# Designing a minibinder for a bacterial PilZ domain-containing protein

Target sequence: MQRRIFQRIQVDFKVRYFCGDNAYNGTVTDLSENGMFIDTTIDFPFDSNFKLVLPLNDEVINVSAIIKRVVKSKGIYNGIGVELVNLPENYLQFVNKLRLT

Starting binder: MKKFNEFSENAQKGILLWISYEIRQNYGISKKYLESIKEEIKEYLSKNYSLSTPEQIMKAADELGKLLKKELEQ

A model of the two together, with the target as the first chain:
Amino acid sequence: MQRRIFQRIQVDFKVRYFCGDNAYNGTVTDLSENGMFIDTTIDFPFDSNFKLVLPLNDEVINVSAIIKRVVKSKGIYNGIGVELVNLPENYLQFVNKLRLT
Amino acid sequence: MKKFNEFSENAQKGILLWISYEIRQNYGISKKYLESIKEEIKEYLSKNYSLSTPEQIMKAADELGKLLKKELEQ
Repeated sequence: MQRRIFQRIQVDFKVRYFCGDNAYNGTVTDLSENGMFIDTTIDFPFDSNFKLVLPLNDEVINVSAIIKRVVKSKGIYNGIGVELVNLPENYLQFVNKLRLT
Repeated sequence: MKKFNEFSENAQKGILLWISYEIRQNYGISKKYLESIKEEIKEYLSKNYSLSTPEQIMKAADELGKLLKKELEQ
């Protein structure tokens, strides 16, 4: 039965992302067709734009993202919820493959 | 196993973005300068590297950054 909104898939993969003048490492802990949650200790302003580049086998997934939520938890942990913009076909194919497992 | 020119246009933009950030961050080369030689960078990457992994992209960025820094210091 299909849901009205995209269901999040639990994942655990490293990503390199780029914001302002700097490159950062993060870990994606869940994702969907239009969103990701990234573990990071960096406190980014809301609506900050950044780019994520993820090489996977003979594909390079290049997506743009906008911060929509900042999460603080115990132990000075920050994570960010991002909305993905201009979704490339190879990203959507990657998500579909994850859903079929 | 893919060289730069074998990736889609969007993937090429991502690879160039990554390499540009690494060179700027690690070698102090300006964004403006890198943009001025963007086509030369594309040709260099297409001839010399497989870019299918983070390690390969980082290797290309490091080697290109060193080459450009040496050239600019002459």

All structures and binding effects described here are predicted by computation, and none has been measured.

## Step 1: N10Y

What happens when tyrosine replaces Asn10 in the binder's first helix?

Prediction: Predicted affinity decreases. Asn10 makes three hydrogen bonds with target Asn62. Tyrosine keeps two and reaches target Pro88, but loses the bond to the Asn62 side chain, which the added surface apparently cannot replace. The starting design remains the current lead.

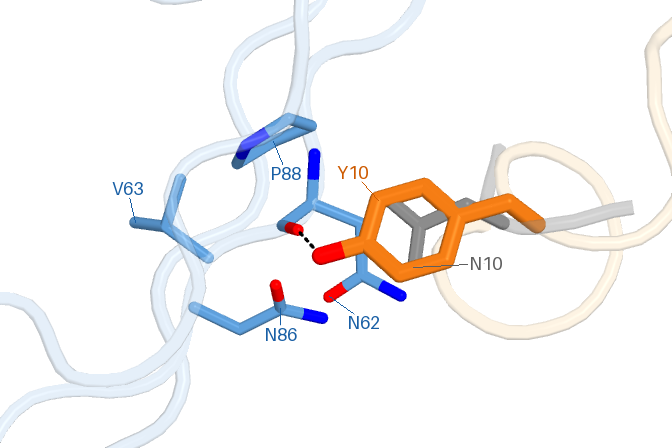
N10Y near target Asn62 and Pro88, with the old side chain gray, the new one orange and target residues blue. Throughout, dashed lines are the polar contacts of just the one model drawn; the description keeps to bonds found in a majority of the models.

## Step 2: A11S + S52I

How does the binder fare with serine in helix 1 and isoleucine in a loop?

Prediction: Predicted affinity increases, making this the current lead. Ser11 keeps alanine's contact with target Val60, and its hydroxyl adds a hydrogen bond to that residue's backbone. Ile52 rests against target Asp58, where serine formed a hydrogen bond. Binder Arg24 also gains a salt bridge with target Asp21. Either swap could account for the gain.

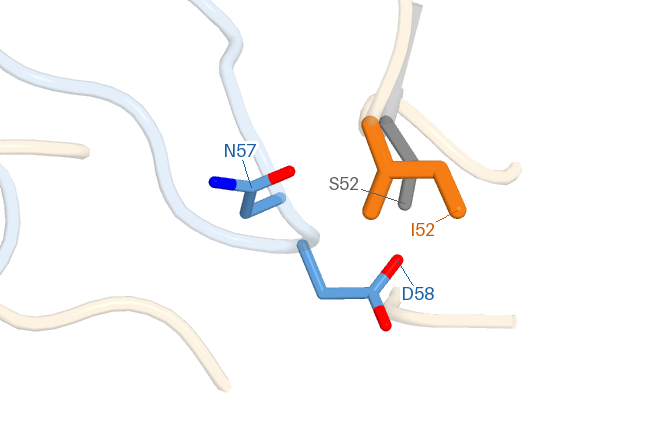
S52I beside target Asn57 and Asp58.

## Step 3: K2L + R24K

What follows from leucine near the binder's N-terminus and lysine in helix 1?

Prediction: The pair decreases predicted affinity and is dropped. Two salt bridges disappear: binder Lys2 to target Glu59, and binder Arg24 to target Asp21. Uncharged Leu2 only grazes target Asp58, while Lys24, though still positive, hardly reaches Asp21.

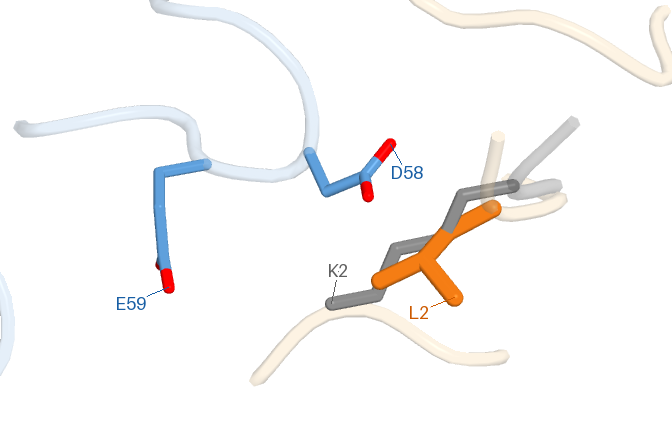
K2L beside target Asp58 and Glu59.

## Step 4: N10S + I52N

What do small polar residues do at these helix and loop positions?

Prediction: Predicted affinity decreases sharply, so the lead stands. Ser10 holds target Asn62 only through its own backbone, probably being too short to reproduce asparagine's other bonds. Asn52 trades isoleucine's contact with target Asp58 for glancing ones, and binder Arg24 loses its salt bridge. The damage cannot be assigned to one swap.

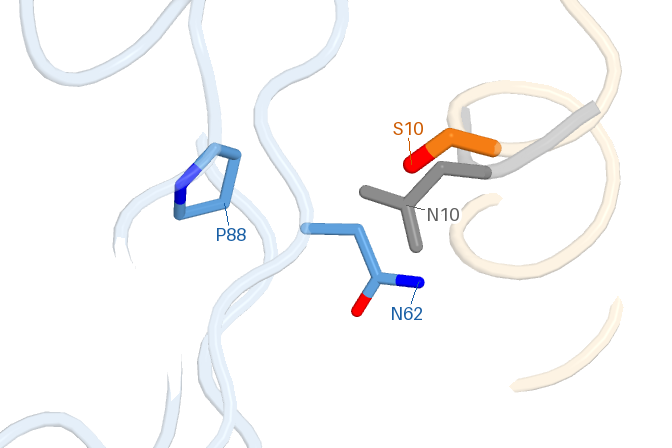
N10S near target Asn62 and Pro88.

## Step 5: G14K

What is the effect of lysine in place of Gly14 in helix 1?

Prediction: There is a large decrease in predicted affinity, and the swap is discarded. Gly14 lies just within reach of target Val53 and Asn62. With lysine, the binder cannot be placed reliably, suggesting that a long side chain has no room here.

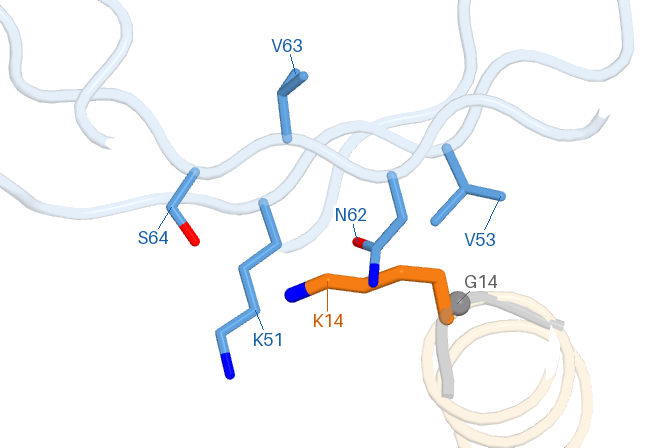
G14K laid onto the lead's pose, near target Lys51, Val53 and Asn62.

## Step 6: G14A

How does alanine fare at the same position?

Prediction: Predicted affinity again decreases steeply, and glycine stays. Ala14 touches target Val60 and Asn62, but binder Asn10 loses two hydrogen bonds with Asn62. Binder Phe7 moves from target Val60 to Asp58, while binder Trp18 picks up Val60. Even a methyl group seems to disturb how the helix sits.

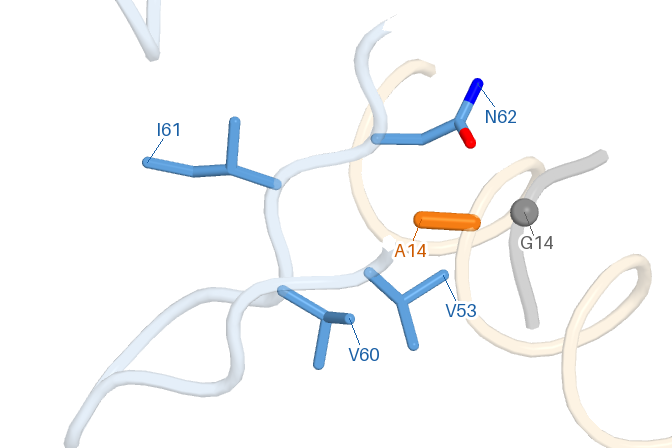
G14A among target Val53, Val60 and Asn62.

## Step 7: W18L + Y21R

What happens when two aromatics in helix 1 become leucine and arginine?

Prediction: A large decrease in predicted affinity leaves the lead unchanged. Binder Trp18 covers target Arg16, Phe18, Val53 and Pro55. Binder Tyr21 lies along target Phe18, Gly20, Asp21 and Asn22, hydrogen bonding to the Gly20 backbone. Without these rings no dependable binding arrangement emerges, perhaps because their broad surfaces anchor the helix.

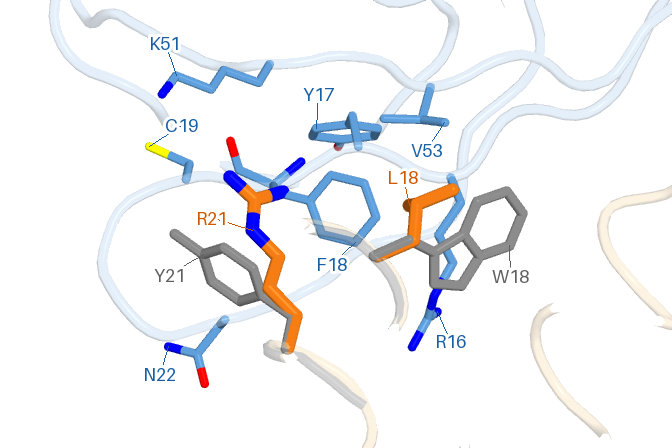
W18L + Y21R laid onto the lead's pose, near target Arg16, Phe18, Asn22 and Val53.

## Step 8: N10D + I57L

What comes of two similarly sized replacements, in helices 1 and 3?

Prediction: Predicted affinity decreases greatly, and neither is kept. Leu57 touches target Pro55 just as isoleucine does, but Asp10 retains only its backbone hydrogen bond to target Asn62. Aspartate lacks asparagine's side-chain hydrogen bond donor, making it the likelier cause, though it is not tested alone.

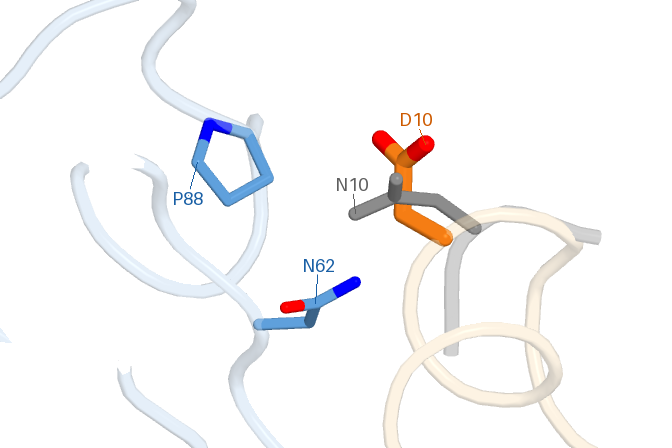
N10D near target Asn62 and Pro88.

## Step 9: F7M + L17F

How does the binder respond to methionine in its opening loop and phenylalanine in helix 1?

Prediction: The result is a steep decrease in predicted affinity, so the lead holds. Met7 loses phenylalanine's contact with target Val60, while Phe17 keeps leucine's partners, target Phe18 and Lys51. Binder Tyr21 shifts from target Gly20 to Ala23, and binder Arg24 loses its salt bridge. Both swaps may contribute.

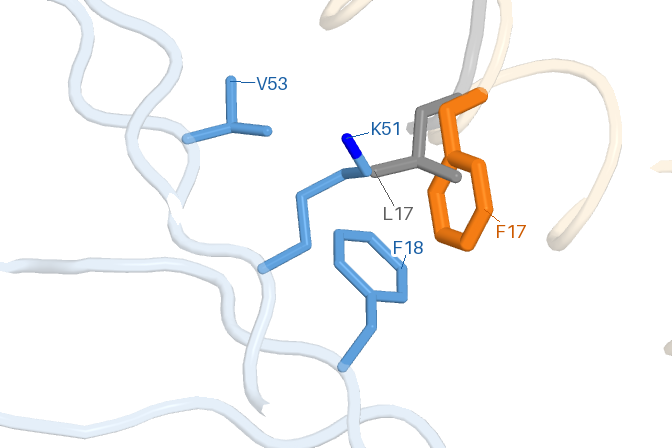
L17F beside target Phe18, Lys51 and Val53.

## Step 10: P54E

What does glutamate do in place of Pro54 in helix 3?

Prediction: Predicted affinity is essentially unchanged, and the lead keeps proline. Binder Pro54 rests on target Pro55, whereas glutamate only brushes Pro55 and target Lys14, forming no salt bridge. Proline's contact appears to contribute little.

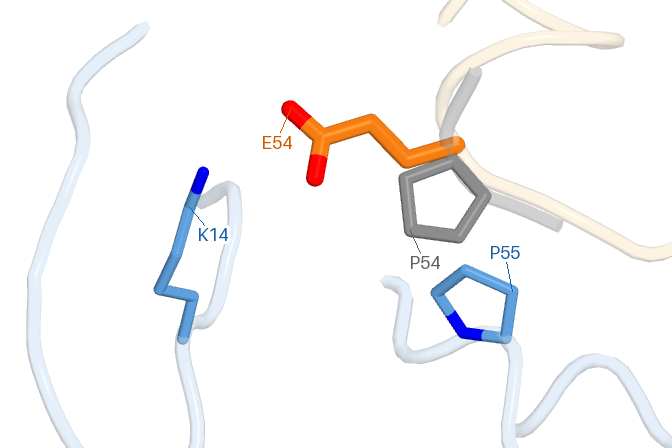
P54E near target Lys14 and Pro55.

## Step 11: K2M

What if methionine replaces Lys2 in the opening loop?

Prediction: This decreases predicted affinity, so lysine stays. Methionine is similarly long but uncharged: it loses the salt bridge with target Glu59 and merely skims target Asp58. As in step 3, this acidic patch seems to favor a positive partner, although binder Arg24's bridge also disappears both times.

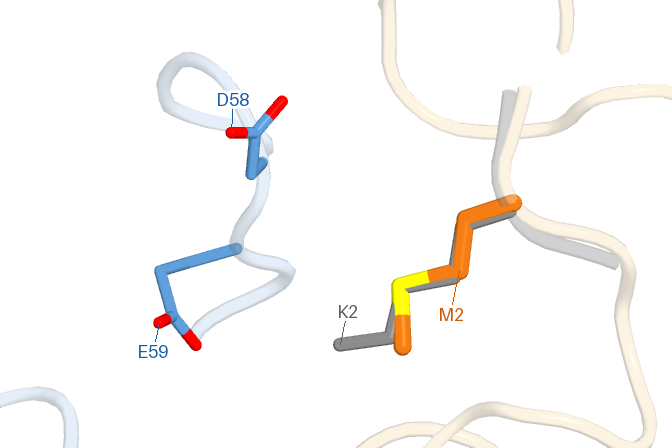
K2M beside target Asp58 and Glu59.

## Step 12: G14F + W18L

What happens when helix 1 gains a ring at position 14 and loses one at 18?

Prediction: Predicted affinity decreases heavily, and the pair is dropped. The binder has no trustworthy placement, so new contacts cannot be read. Phenylalanine probably crowds the space by target Val53 and Asn62, while leucine offers less surface than tryptophan.

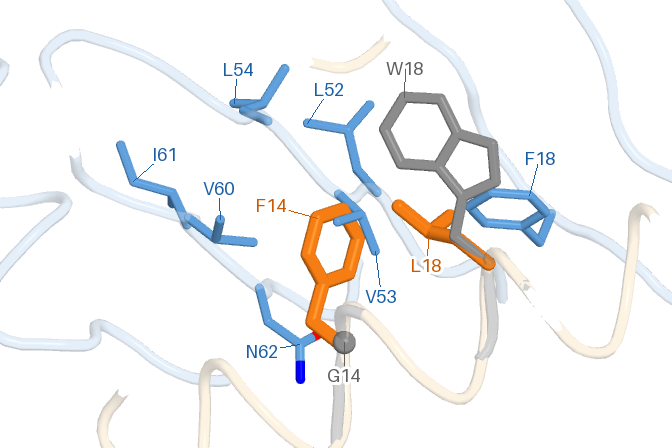
G14F + W18L laid onto the lead's pose, near target Phe18, Val53, Val60 and Asn62.

## Step 13: F7V

How does valine compare with Phe7 in the opening loop?

Prediction: This single swap greatly decreases predicted affinity and is not kept. Phenylalanine lies against target Val60, but valine finds no lasting partner. Hydrophobicity alone seems insufficient here without the ring's reach and shape.

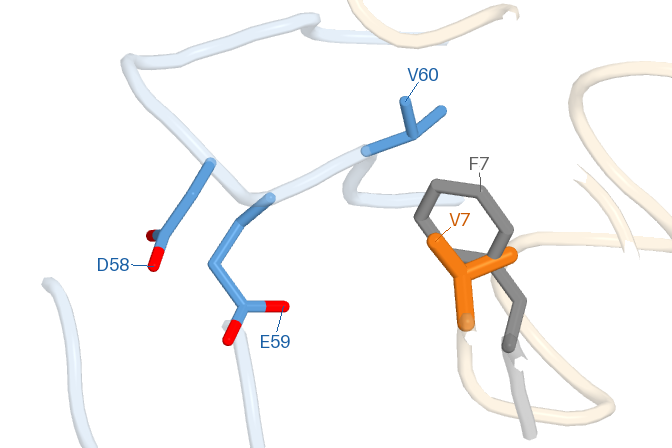
F7V near target Asp58, Glu59 and Val60.

## Step 14: R24N

What follows when asparagine replaces Arg24 in helix 1?

Prediction: Predicted affinity stays about level, and the lead retains arginine. The salt bridge with target Asp21 fades to a faint contact, and binder Tyr21 no longer rests on target Gly20. The bridge thus seems dispensable, pointing to Lys2 as the more important loss in steps 3 and 11.

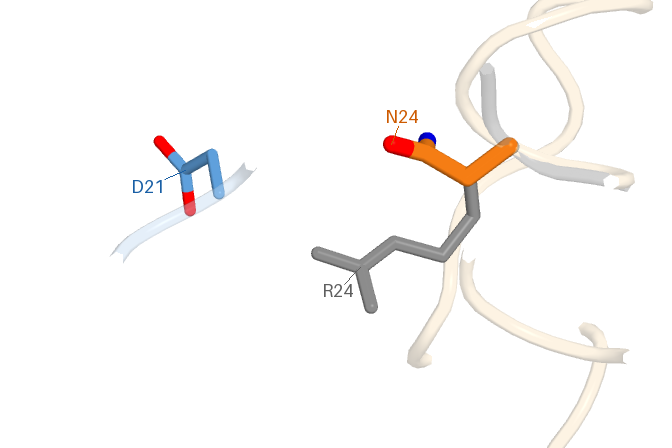
R24N beside target Asp21.

## Step 15: W18H + R24I

How does helix 1 fare with histidine and isoleucine at these positions?

Prediction: A large decrease in predicted affinity keeps the lead in place. How this variant would sit on the target is uncertain. Since binder position 24 can lose its charge, suspicion falls on His18, whose smaller, more polar ring may poorly cover target Phe18, Val53 and Pro55.

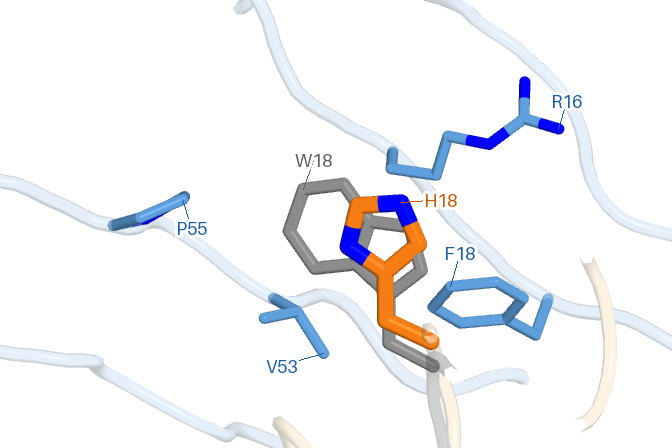
W18H near target Arg16, Phe18, Val53 and Pro55.

## Step 16: Y21R + L51K

What do positive charges do in helix 1 and at loop position 51?

Prediction: Predicted affinity decreases sharply, and both are discarded. Arg21 keeps tyrosine's contact with target Phe18 and its bond to the Gly20 backbone, but loses its packing along target Gly20, Asp21 and Asn22. Lys51 loses leucine's slight touch on target Val60. New contacts from binder Met1 and Phe7 to target Asn57, Asp58 and Glu59 evidently do not compensate. Either swap could be responsible.

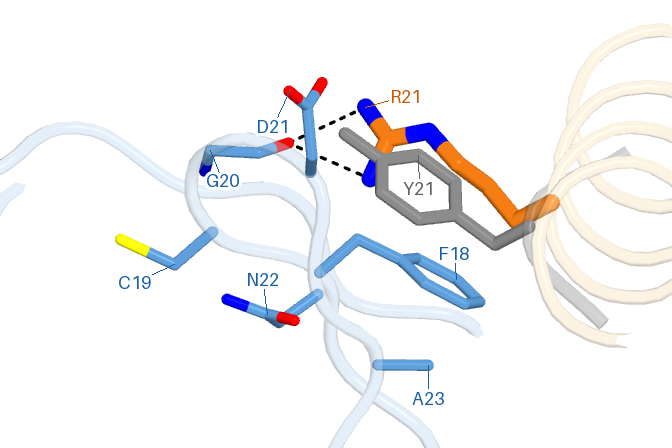
Y21R near target Phe18, Gly20, Asp21 and Asn22.

## Step 17: S11Q

What happens when glutamine replaces Ser11 in helix 1?

Prediction: Predicted affinity decreases by a wide margin, so serine stays. Gln11 loses both the close fit and the backbone hydrogen bond with target Val60, only grazing it and target Glu59 and Asn90. As alanine and serine both fit, the site probably needs a small residue.

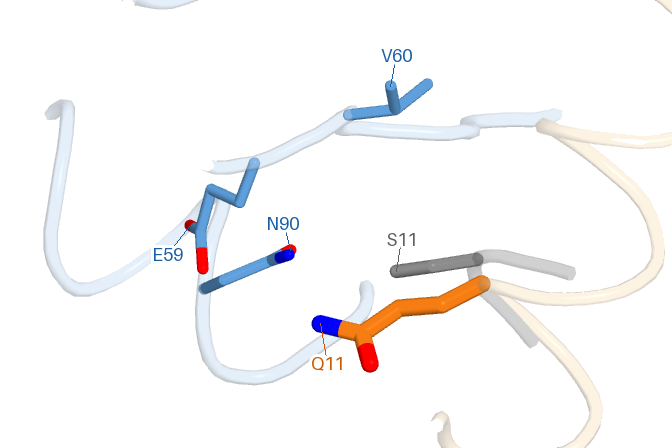
S11Q among target Glu59, Val60 and Asn90.

## Step 18: P54W

What does tryptophan do in place of Pro54 in helix 3?

Prediction: Predicted affinity increases, and this becomes the current lead. Proline touches only target Pro55, whereas tryptophan also spreads over target Lys14, Val15, Arg16 and Asn25. Its flat ring suits the nonpolar stems of lysine and arginine, and this wider coverage probably explains the gain. Binder Ser11 adds a hydrogen bond to target Asn90, while binder Tyr21 leaves target Gly20 and Asp21 for Ala23.

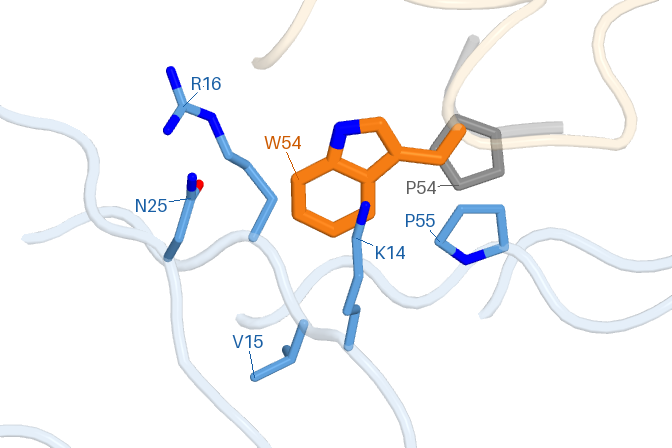
P54W with target Lys14, Val15, Arg16, Asn25 and Pro55.

## Step 19: F7M + L51F

How do methionine and phenylalanine fare at these two loop positions?

Prediction: The pair decreases predicted affinity and is dropped. Met7 reaches target Val60 but loses phenylalanine's contact with target Glu59, and Phe51 lacks even leucine's light touch on Val60. Binder Lys2 loses its links to target Asp58 and Glu59, and binder Ser11 its bond to target Asn90. These losses seem to outweigh binder Tyr21's renewed contacts with target Gly20 and Asp21.

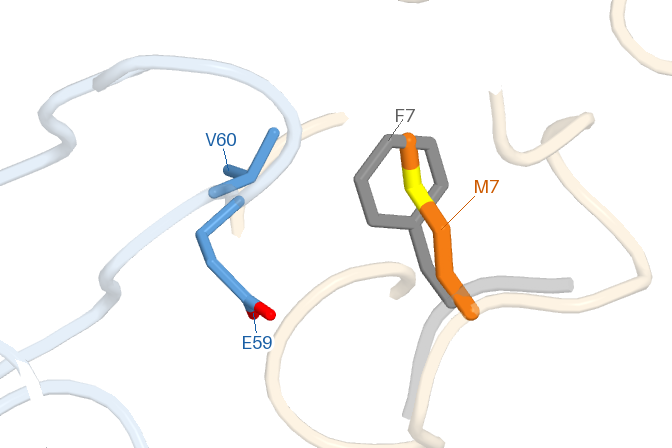
F7M beside target Glu59 and Val60.

## The final design: A11S + S52I + P54W

The best design comes from step 18. Its predicted affinity is far higher than the starting binder's, and its interface is modelled with confidence.

Final binder: MKKFNEFSENSQKGILLWISYEIRQNYGISKKYLESIKEEIKEYLSKNYSLITWEQIMKAADELGKLLKKELEQ

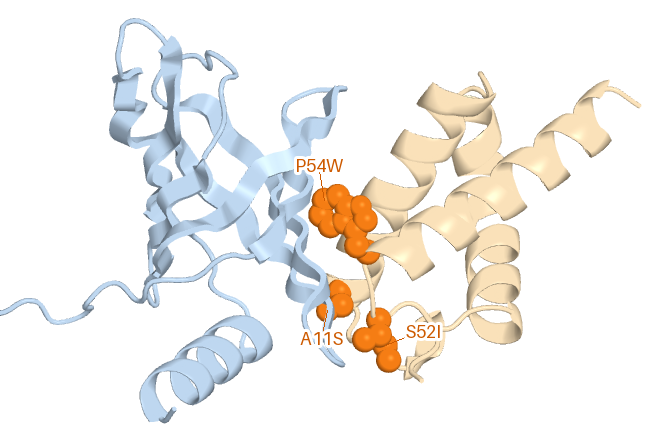
The whole final complex, with the target pale blue, the binder pale orange and side chains that differ from the start as orange spheres.

## What this target wants from a binder

The predictions favor a close-fitting helix along target Val60 and Asn62. Binder position 10 needs asparagine's hydrogen bonding, position 11 a small residue such as serine, and position 14 glycine. Avoid added bulk at all three.

Around this fit, the predictions favor aromatics: binder Phe7 on target Val60, and binder Trp54 across target Lys14, Val15, Arg16, Asn25 and Pro55. Binder Trp18 and Tyr21, both touching target Phe18, also look worth preserving, though neither is changed alone. Binder Ile15, Leu17, Ile52 and Ile57 supply further nonpolar contact, with their individual importance unresolved.

Charge appears to matter selectively. Keep a positive residue at binder position 2, facing target Asp58 and Glu59. Binder Glu22 pairs with target Arg16 but is untested, while binder position 24 can lose its salt bridge with little predicted cost.